Client: How does a binder cover a largely helical surface where nonpolar and charged side chains lie side by side? Shielding the first kind from water pays, while burying the second without a partner costs. My target is an AlpA family transcriptional regulator from Achromobacter, and my binder is a nanobody.

The target sequence: MLEPDMPPSYPPRLIAIEDVRRILGLKNSAIHAKVASGELPAPIKFGESRRAAARWIESEIACYVMAKAAARRVFNAAPSDETA

The starting nanobody: QVQLQESGGGLVQSGGSLRLSCAASRNLSGFVLMGWYRQAPGNQRELVASIEIFGGTRYVDSVKGRFTISRDIAENTVYLQMNSLNPEDTAVYYCKGVSPVLGQLEEYWGKGTQVTVSS

This is the structural model for those sequences.
Amino acid sequence: MLEPDMPPSYPPRLIAIEDVRRILGLKNSAIHAKVASGELPAPIKFGESRRAAARWIESEIACYVMAKAAARRVFNAAPSDETA
Amino acid sequence: QVQLQESGGGLVQSGGSLRLSCAASRNLSGFVLMGWYRQAPGNQRELVASIEIFGGTRYVDSVKGRFTISRDIAENTVYLQMNSLNPEDTAVYYCKGVSPVLGQLEEYWGKGTQVTVSS
Repeated sequence: MLEPDMPPSYPPRLIAIEDVRRILGLKNSAIHAKVASGELPAPIKFGESRRAAARWIESEIACYVMAKAAARRVFNAAPSDETA
Repeated sequence: QVQLQESGGGLVQSGGSLRLSCAASRNLSGFVLMGWYRQAPGNQRELVASIEIFGGTRYVDSVKGRFTISRDIAENTVYLQMNSLNPEDTAVYYCKGVSPVLGQLEEYWGKGTQVTVSS
């Protein structure tokens, strides 16, 4: 997002579940549960079978991490406390 | 320029309901987190509820089961449905959006809308 009026870099970078595990520090079962609940964006599937290759858009995973960081800051802050 | 505009506040009797709206001047996909905060007189502004870019929601304990945060992406609007209101919910309610800008998280605030719950 160096220039907000310009489209993102193309092509968007796709990553496999191995990369998502590494980025998030989660196991496959946790990743699939978060996709099923809608918390994590669903992967792009290359085919209709259950075994079809699945890939995530890397920037969406990054946005998910940033959302969690922002949420941590607001939910972990002590109430009415002035300290940083 | 990002602008957030709250509406839907007003006076309501205890046990009543209100729906607050927060209209954004840009696509909601530009915010990794949006939320509602409230501030009663003499108190610090406190978080009420948040919604993440992909739909995850969280609530503070005092409003769980009574308040629902939601959004309409097509209308660039975030909502707070407030049910079973009581006088301790009286406050100015603020919309906040958090957006990544050049590797930092920038916060944007609305001007607030008053909610008054009479007994």

Consultant: It has to match both shape and charge. Every structure and outcome here comes from computation, with no experimental measurement behind it. Each variant is compared with the parent, the best design so far. Numbering is sequential along each chain, with no antibody scheme, and mutations are always in the binder.

Client: What does L102G in CDR3 do?

Consultant: The starting design has no reliable placement on the target, so L102 has no known partners. The mutation is computed to be neutral. Removing the side chain leaves the placement uncertain, and the parent stays.

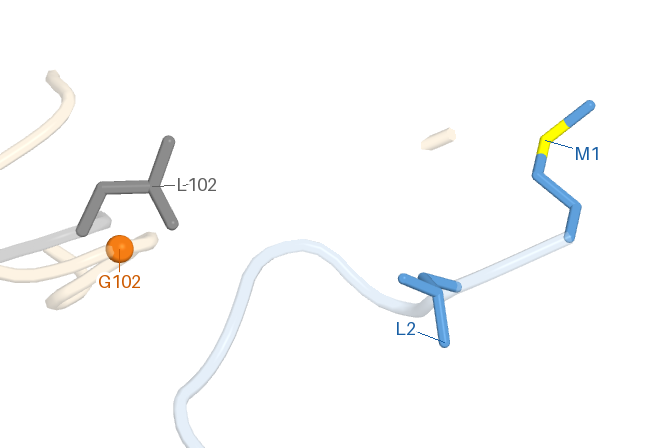
L102G with target M1 and L2, showing the old side chain in gray, the new residue in orange and the target in blue. Dashes in these pictures mark polar contacts in a single prediction; only those that persist from model to model count as bonds in the text.

Client: And R58H, in CDR2?

Consultant: R58 likewise has no assignable contacts. Trading it for a shorter, mostly uncharged histidine makes no appreciable computed difference, and the complex remains ill defined.

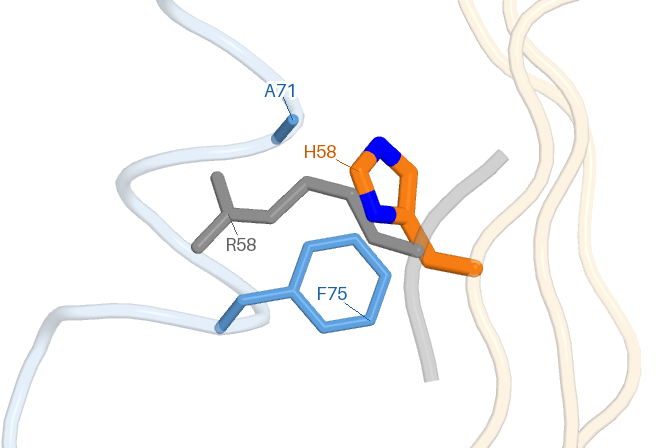
R58H with target A71 and F75.

Client: What about L105V in CDR3?

Consultant: What the leucine touches is unknown. Valine, smaller but still aliphatic, is computed to be neutral, and no clear binding mode emerges.

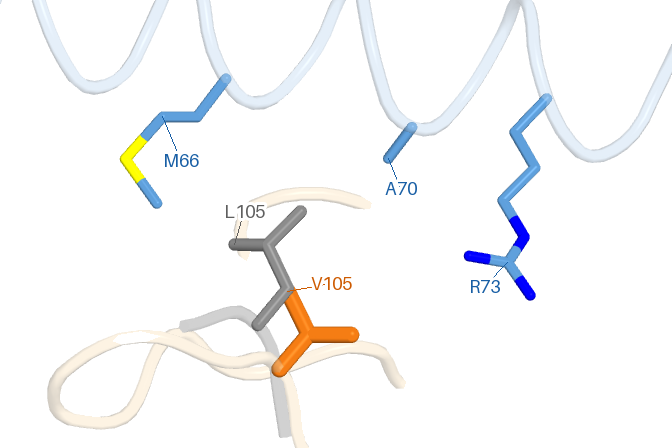
L105V with target M66, A70 and R73.

Client: How does V32A in CDR1 fare?

Consultant: V32 has no established neighbors on the target. Trimming it is computed to be unfavorable. Lost nonpolar surface may be the cause, but there is no dependable pose to confirm that.

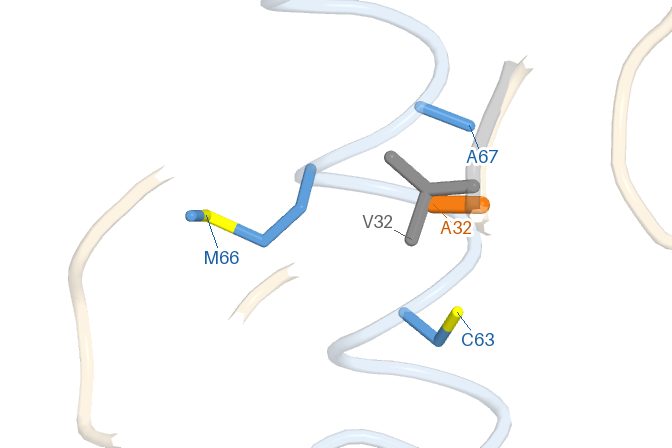
V32A with target C63, M66 and A67.

Client: F54S swaps a CDR2 ring for a small polar group. What follows?

Consultant: The ring's partners are unresolved in this parent. Serine is computed to be unfavorable. The variant has no settled pose either, so I can only infer that the large side chain offers something useful.

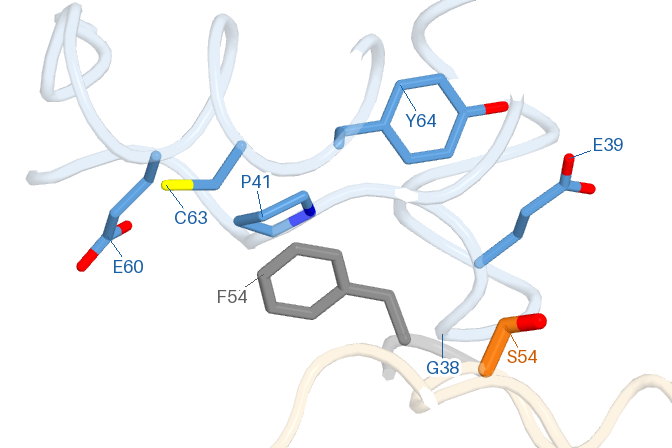
F54S with target P41, E60, C63 and Y64.

Client: What about V32R+R58W+K96Q+P100A?

Consultant: These span all three loops, at positions without known contacts. The set is computed to be unfavorable. Its placement stays doubtful, and no single mutation can be blamed.

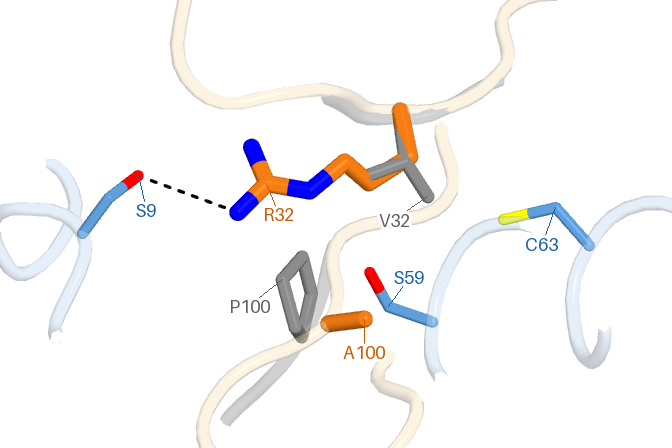
V32R and P100A with target S9, S59 and C63, the old binder overlaid on the new pose.

Client: And L33I+S50I+R58V+L105I?

Consultant: This puts beta-branched nonpolar residues into every loop, again where the old contacts are unknown. The combination is computed to be unfavorable and yields no trustworthy pose. Adding hydrophobicity alone seems insufficient.

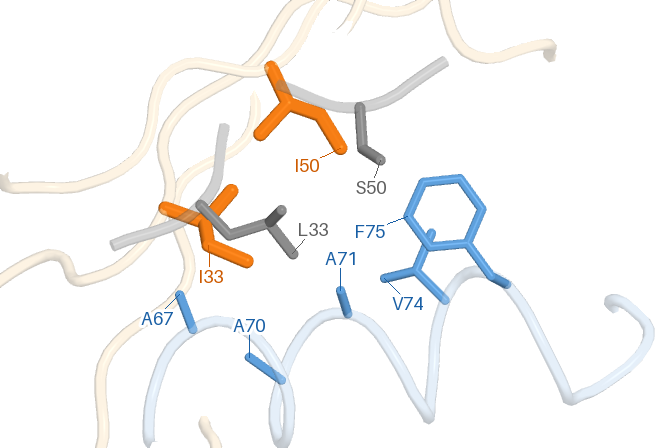
L33I and S50I with target A70, A71, V74 and F75.

Client: How about E52R+F54W+R58S+L105I?

Consultant: Among other things, it reverses a charge and enlarges a ring in CDR2, whose partners are undetermined. Together the mutations are computed to be unfavorable, with no reliable contacts to explain why.

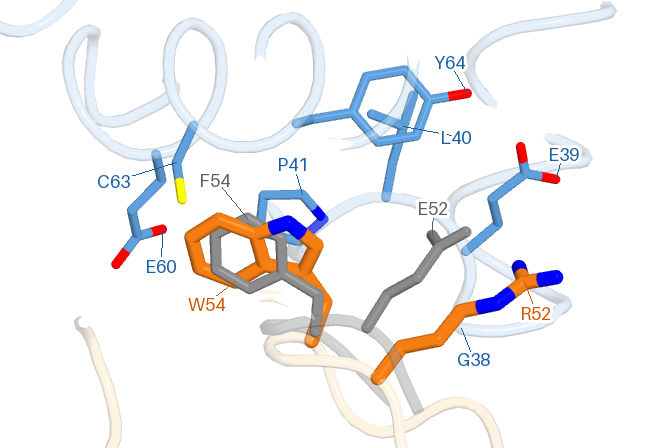
F54W and E52R with target E39, P41, E60 and Y64.

Client: What does S50K do alone?

Consultant: S50 is a small CDR2 residue with no defined contact here. Lysine is computed to be unfavorable. The pose remains unclear, though its length or charge may be hard to accommodate.

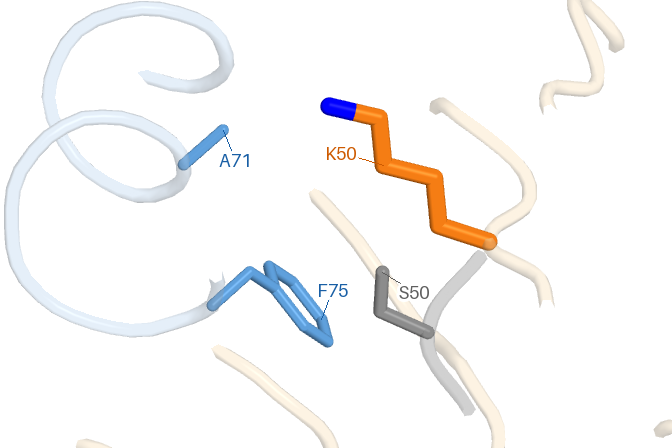
S50K with target A71 and F75.

Client: And F54M, which keeps that position nonpolar?

Consultant: The parent is still the starting design, with F54 unplaced. Methionine is computed to be unfavorable and leaves the pose unresolved. Taken with serine, this suggests that a flat ring supplies something a flexible chain cannot.

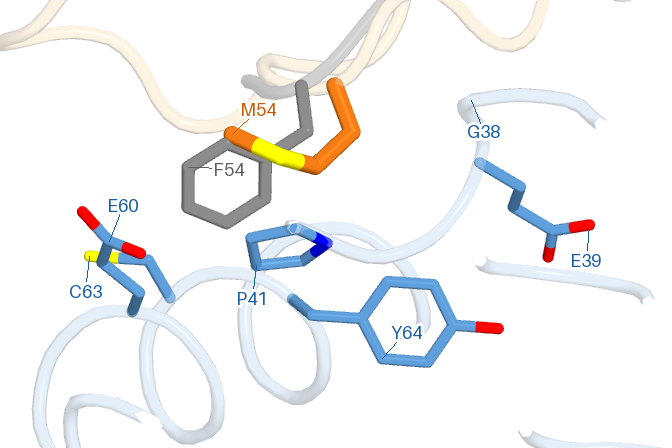
F54M with target P41, E60, C63 and Y64.

Client: What happens with L105F?

Consultant: This replaces the CDR3 leucine, whose partners are unknown, with an aromatic ring. It is computed to be favorable and becomes the parent. The nanobody now adopts a credible pose, with F105 against target M66, A69 and A70. Alanines leave a low patch on a helix, which a broad ring probably covers better than leucine or valine does.

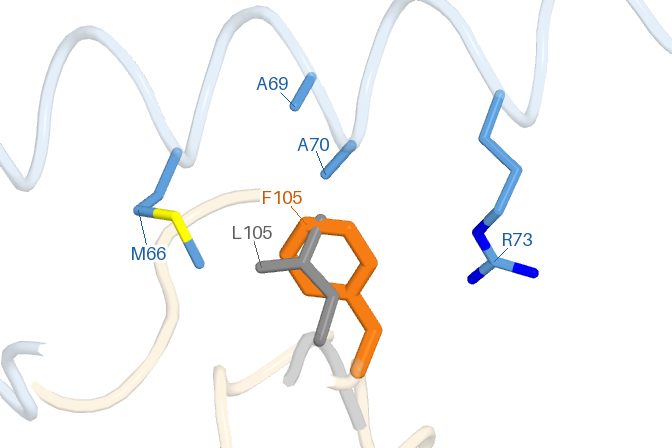
L105F with target M66, A69, A70 and R73.

Client: On that parent, what does S29V+L33Y+P100I+V101R do?

Consultant: Binder L33 rests on target A70, A71 and V74, and binder P100 on target M66, while S29 and V101 make no lasting contact. The variant is computed to be strongly unfavorable, and the defined pose disappears. Tyrosine may crowd the helix where leucine fits, although the other mutations could also be responsible.

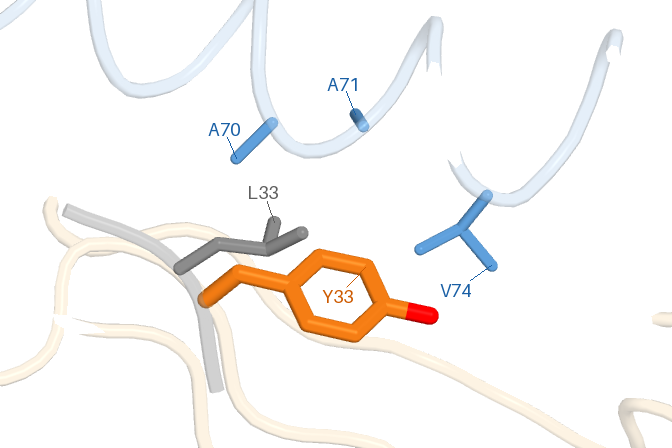
L33Y with target A70, A71 and V74.

Client: And V32G+E52R+F54S+R58Y?

Consultant: Binder V32 meets target M66 and A67. Binder E52 lies against target A67 and K68, forming a salt bridge with the lysine despite the nearby negative charge of target E39. Binder F54 contacts target P41, E60, C63 and Y64, and binder R58 leans on target F75. Changing them all is computed to be unfavorable by a wide margin, leaving no reliable pose. Lost packing and a positive charge facing K68 are plausible causes that this variant cannot separate.

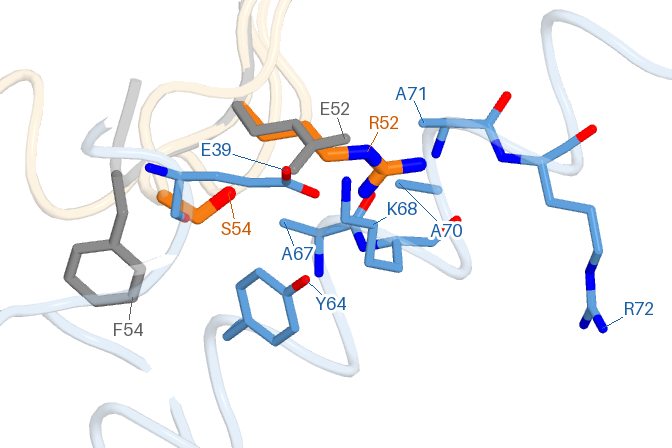
F54S and E52R with target E39, Y64, A67 and K68, the variant overlaid on the parent's pose.

Client: What about F54Y?

Consultant: The phenylalanine sits among target P41, E60, C63 and Y64. Adding a hydroxyl is computed to be neutral, so the parent keeps F54. Tyrosine retains those neighbors and adds a hydrogen bond to the backbone of target E60. The shared ring seems to matter most, with the new bond perhaps only repaying the hydroxyl's removal from water.

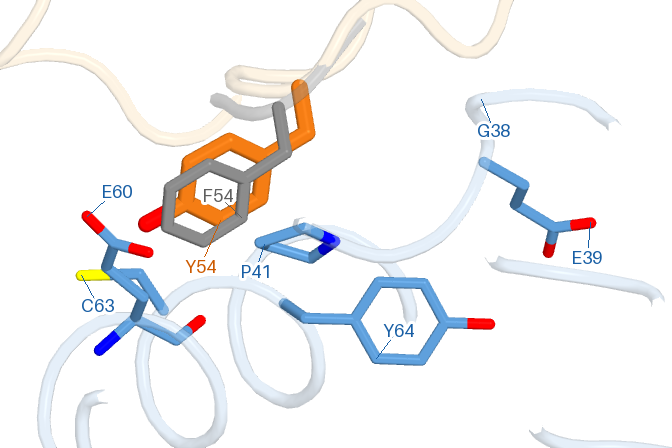
F54Y with target P41, E60, C63 and Y64.

Client: How does V32I+E52W+L102M+F105L compare?

Consultant: Binder V32 and F105 both touch target M66 and nearby alanines, E52 pairs with target K68, and L102 has no consistent partner. This set is computed to be highly unfavorable, and the placement becomes uncertain. Removing the salt bridge and the ring at 105 probably contributes, though neither effect is isolated here.

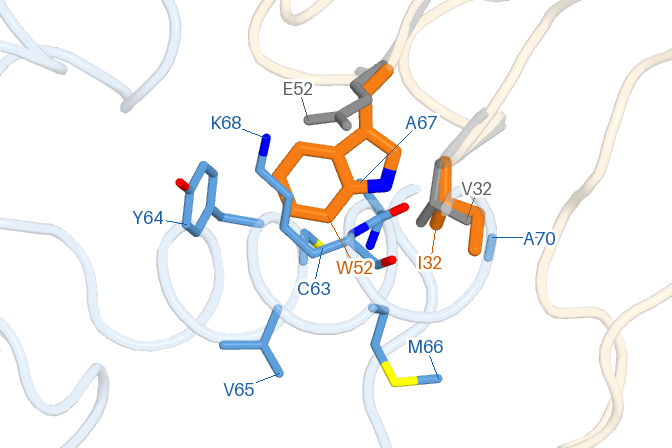
E52W and V32I with target M66, A67 and K68, the variant overlaid on the parent's pose.

Client: What does G56T in CDR2 do?

Consultant: G56 makes no persistent contact with the target. Threonine is computed to be strongly favorable and joins L105F in the parent. It only grazes target E39 and K68, too little to explain such a gain, but the pose shifts. Threonine restricts the backbone more than glycine, so it may shape the loop in a way that seats other residues better.

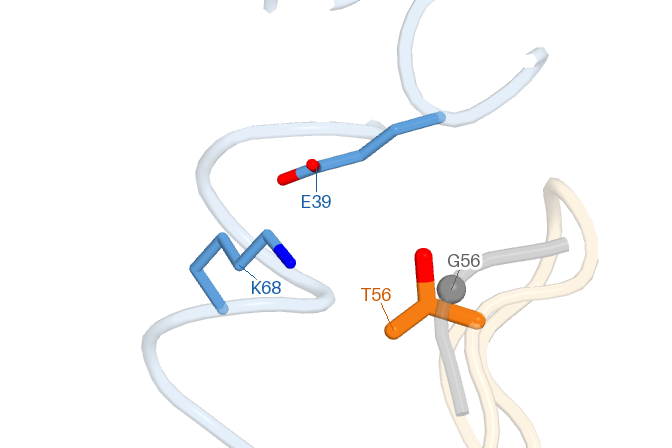
G56T with target E39 and K68.

Client: And S50H?

Consultant: In this parent, S50 lies against target F75. Histidine is computed to be unfavorable, so serine stays. The new ring reaches target A71 as well as F75, but binder L33 loses its contact with target V74. Extra bulk here may disturb neighboring packing, which would also fit the lysine result.

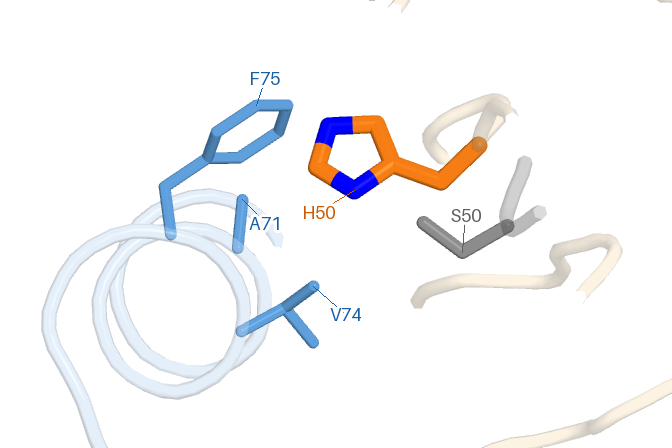
S50H with target A71, V74 and F75.

Client: What about Y59F+V98I+P100M+E107D?

Consultant: Y59 in CDR2 just brushes target F75. In CDR3, V98 skims target A70, P100 rests on target M66, and E107 has no stable partner. The combination is computed to be favorable and is carried forward. F59 remains marginal, I98 now sits against A70, M100 keeps the M66 contact, and D107 forms a salt bridge with target R73. Binder K96 also ends up near that arginine, a possible repulsion. Fuller packing and the new charge pair may outweigh it, but no mutation can be credited individually.

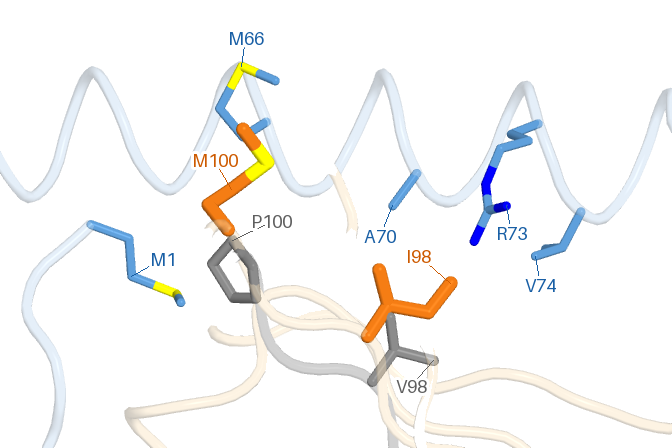
P100M and V98I with target M66, A70 and R73.

Client: Which design comes out best overall?

Consultant: The one carrying G56T+Y59F+V98I+P100M+L105F+E107D. It is computed to be far more favorable than the start and has a confidently predicted interface.

Its sequence: QVQLQESGGGLVQSGGSLRLSCAASRNLSGFVLMGWYRQAPGNQRELVASIEIFGTTRFVDSVKGRFTISRDIAENTVYLQMNSLNPEDTAVYYCKGISMVLGQFEDYWGKGTQVTVSS

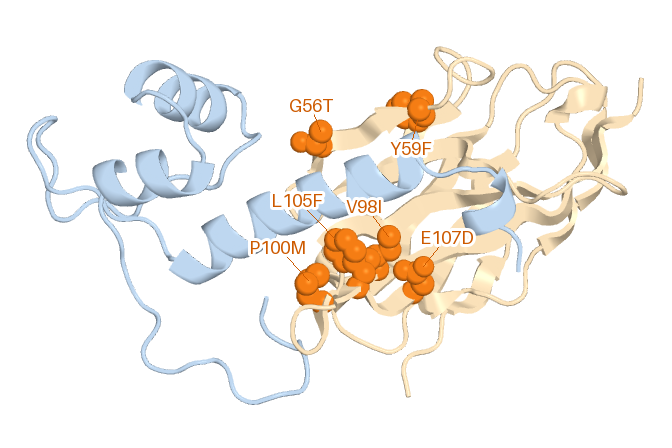
The final complex, with the target pale blue, the binder pale orange and side chains that differ from the start as orange spheres.

Client: So what does this target want from a binder?

Consultant: The predictions favor nonpolar coverage of the target's alanine-rich helix, with a ring at binder 105 over target M66, A69 and A70, and phenylalanine or tyrosine at binder 54 beside target P41 and Y64. Binder V32, L33, I98 and M100 supply further packing along the helix, while binder L47, a small S50 and R58 gather around target F75. Threonine is preferred to glycine at binder 56, possibly for loop shape.

Around that core, the modelled salt bridges join binder E52 to target K68, binder D107 to target R73, and binder K96 to target E82. The nanobody framework also takes part, with Y37 hydrogen bonding to target E82 and Q44 touching target P79.

The predictions argue against shrinking binder V32 to alanine, replacing the ring at 54 with serine or methionine, and putting lysine or histidine at 50. Enlarging binder L33 or giving up the negative charge at 52 also looks risky, although that evidence comes only from combined mutations.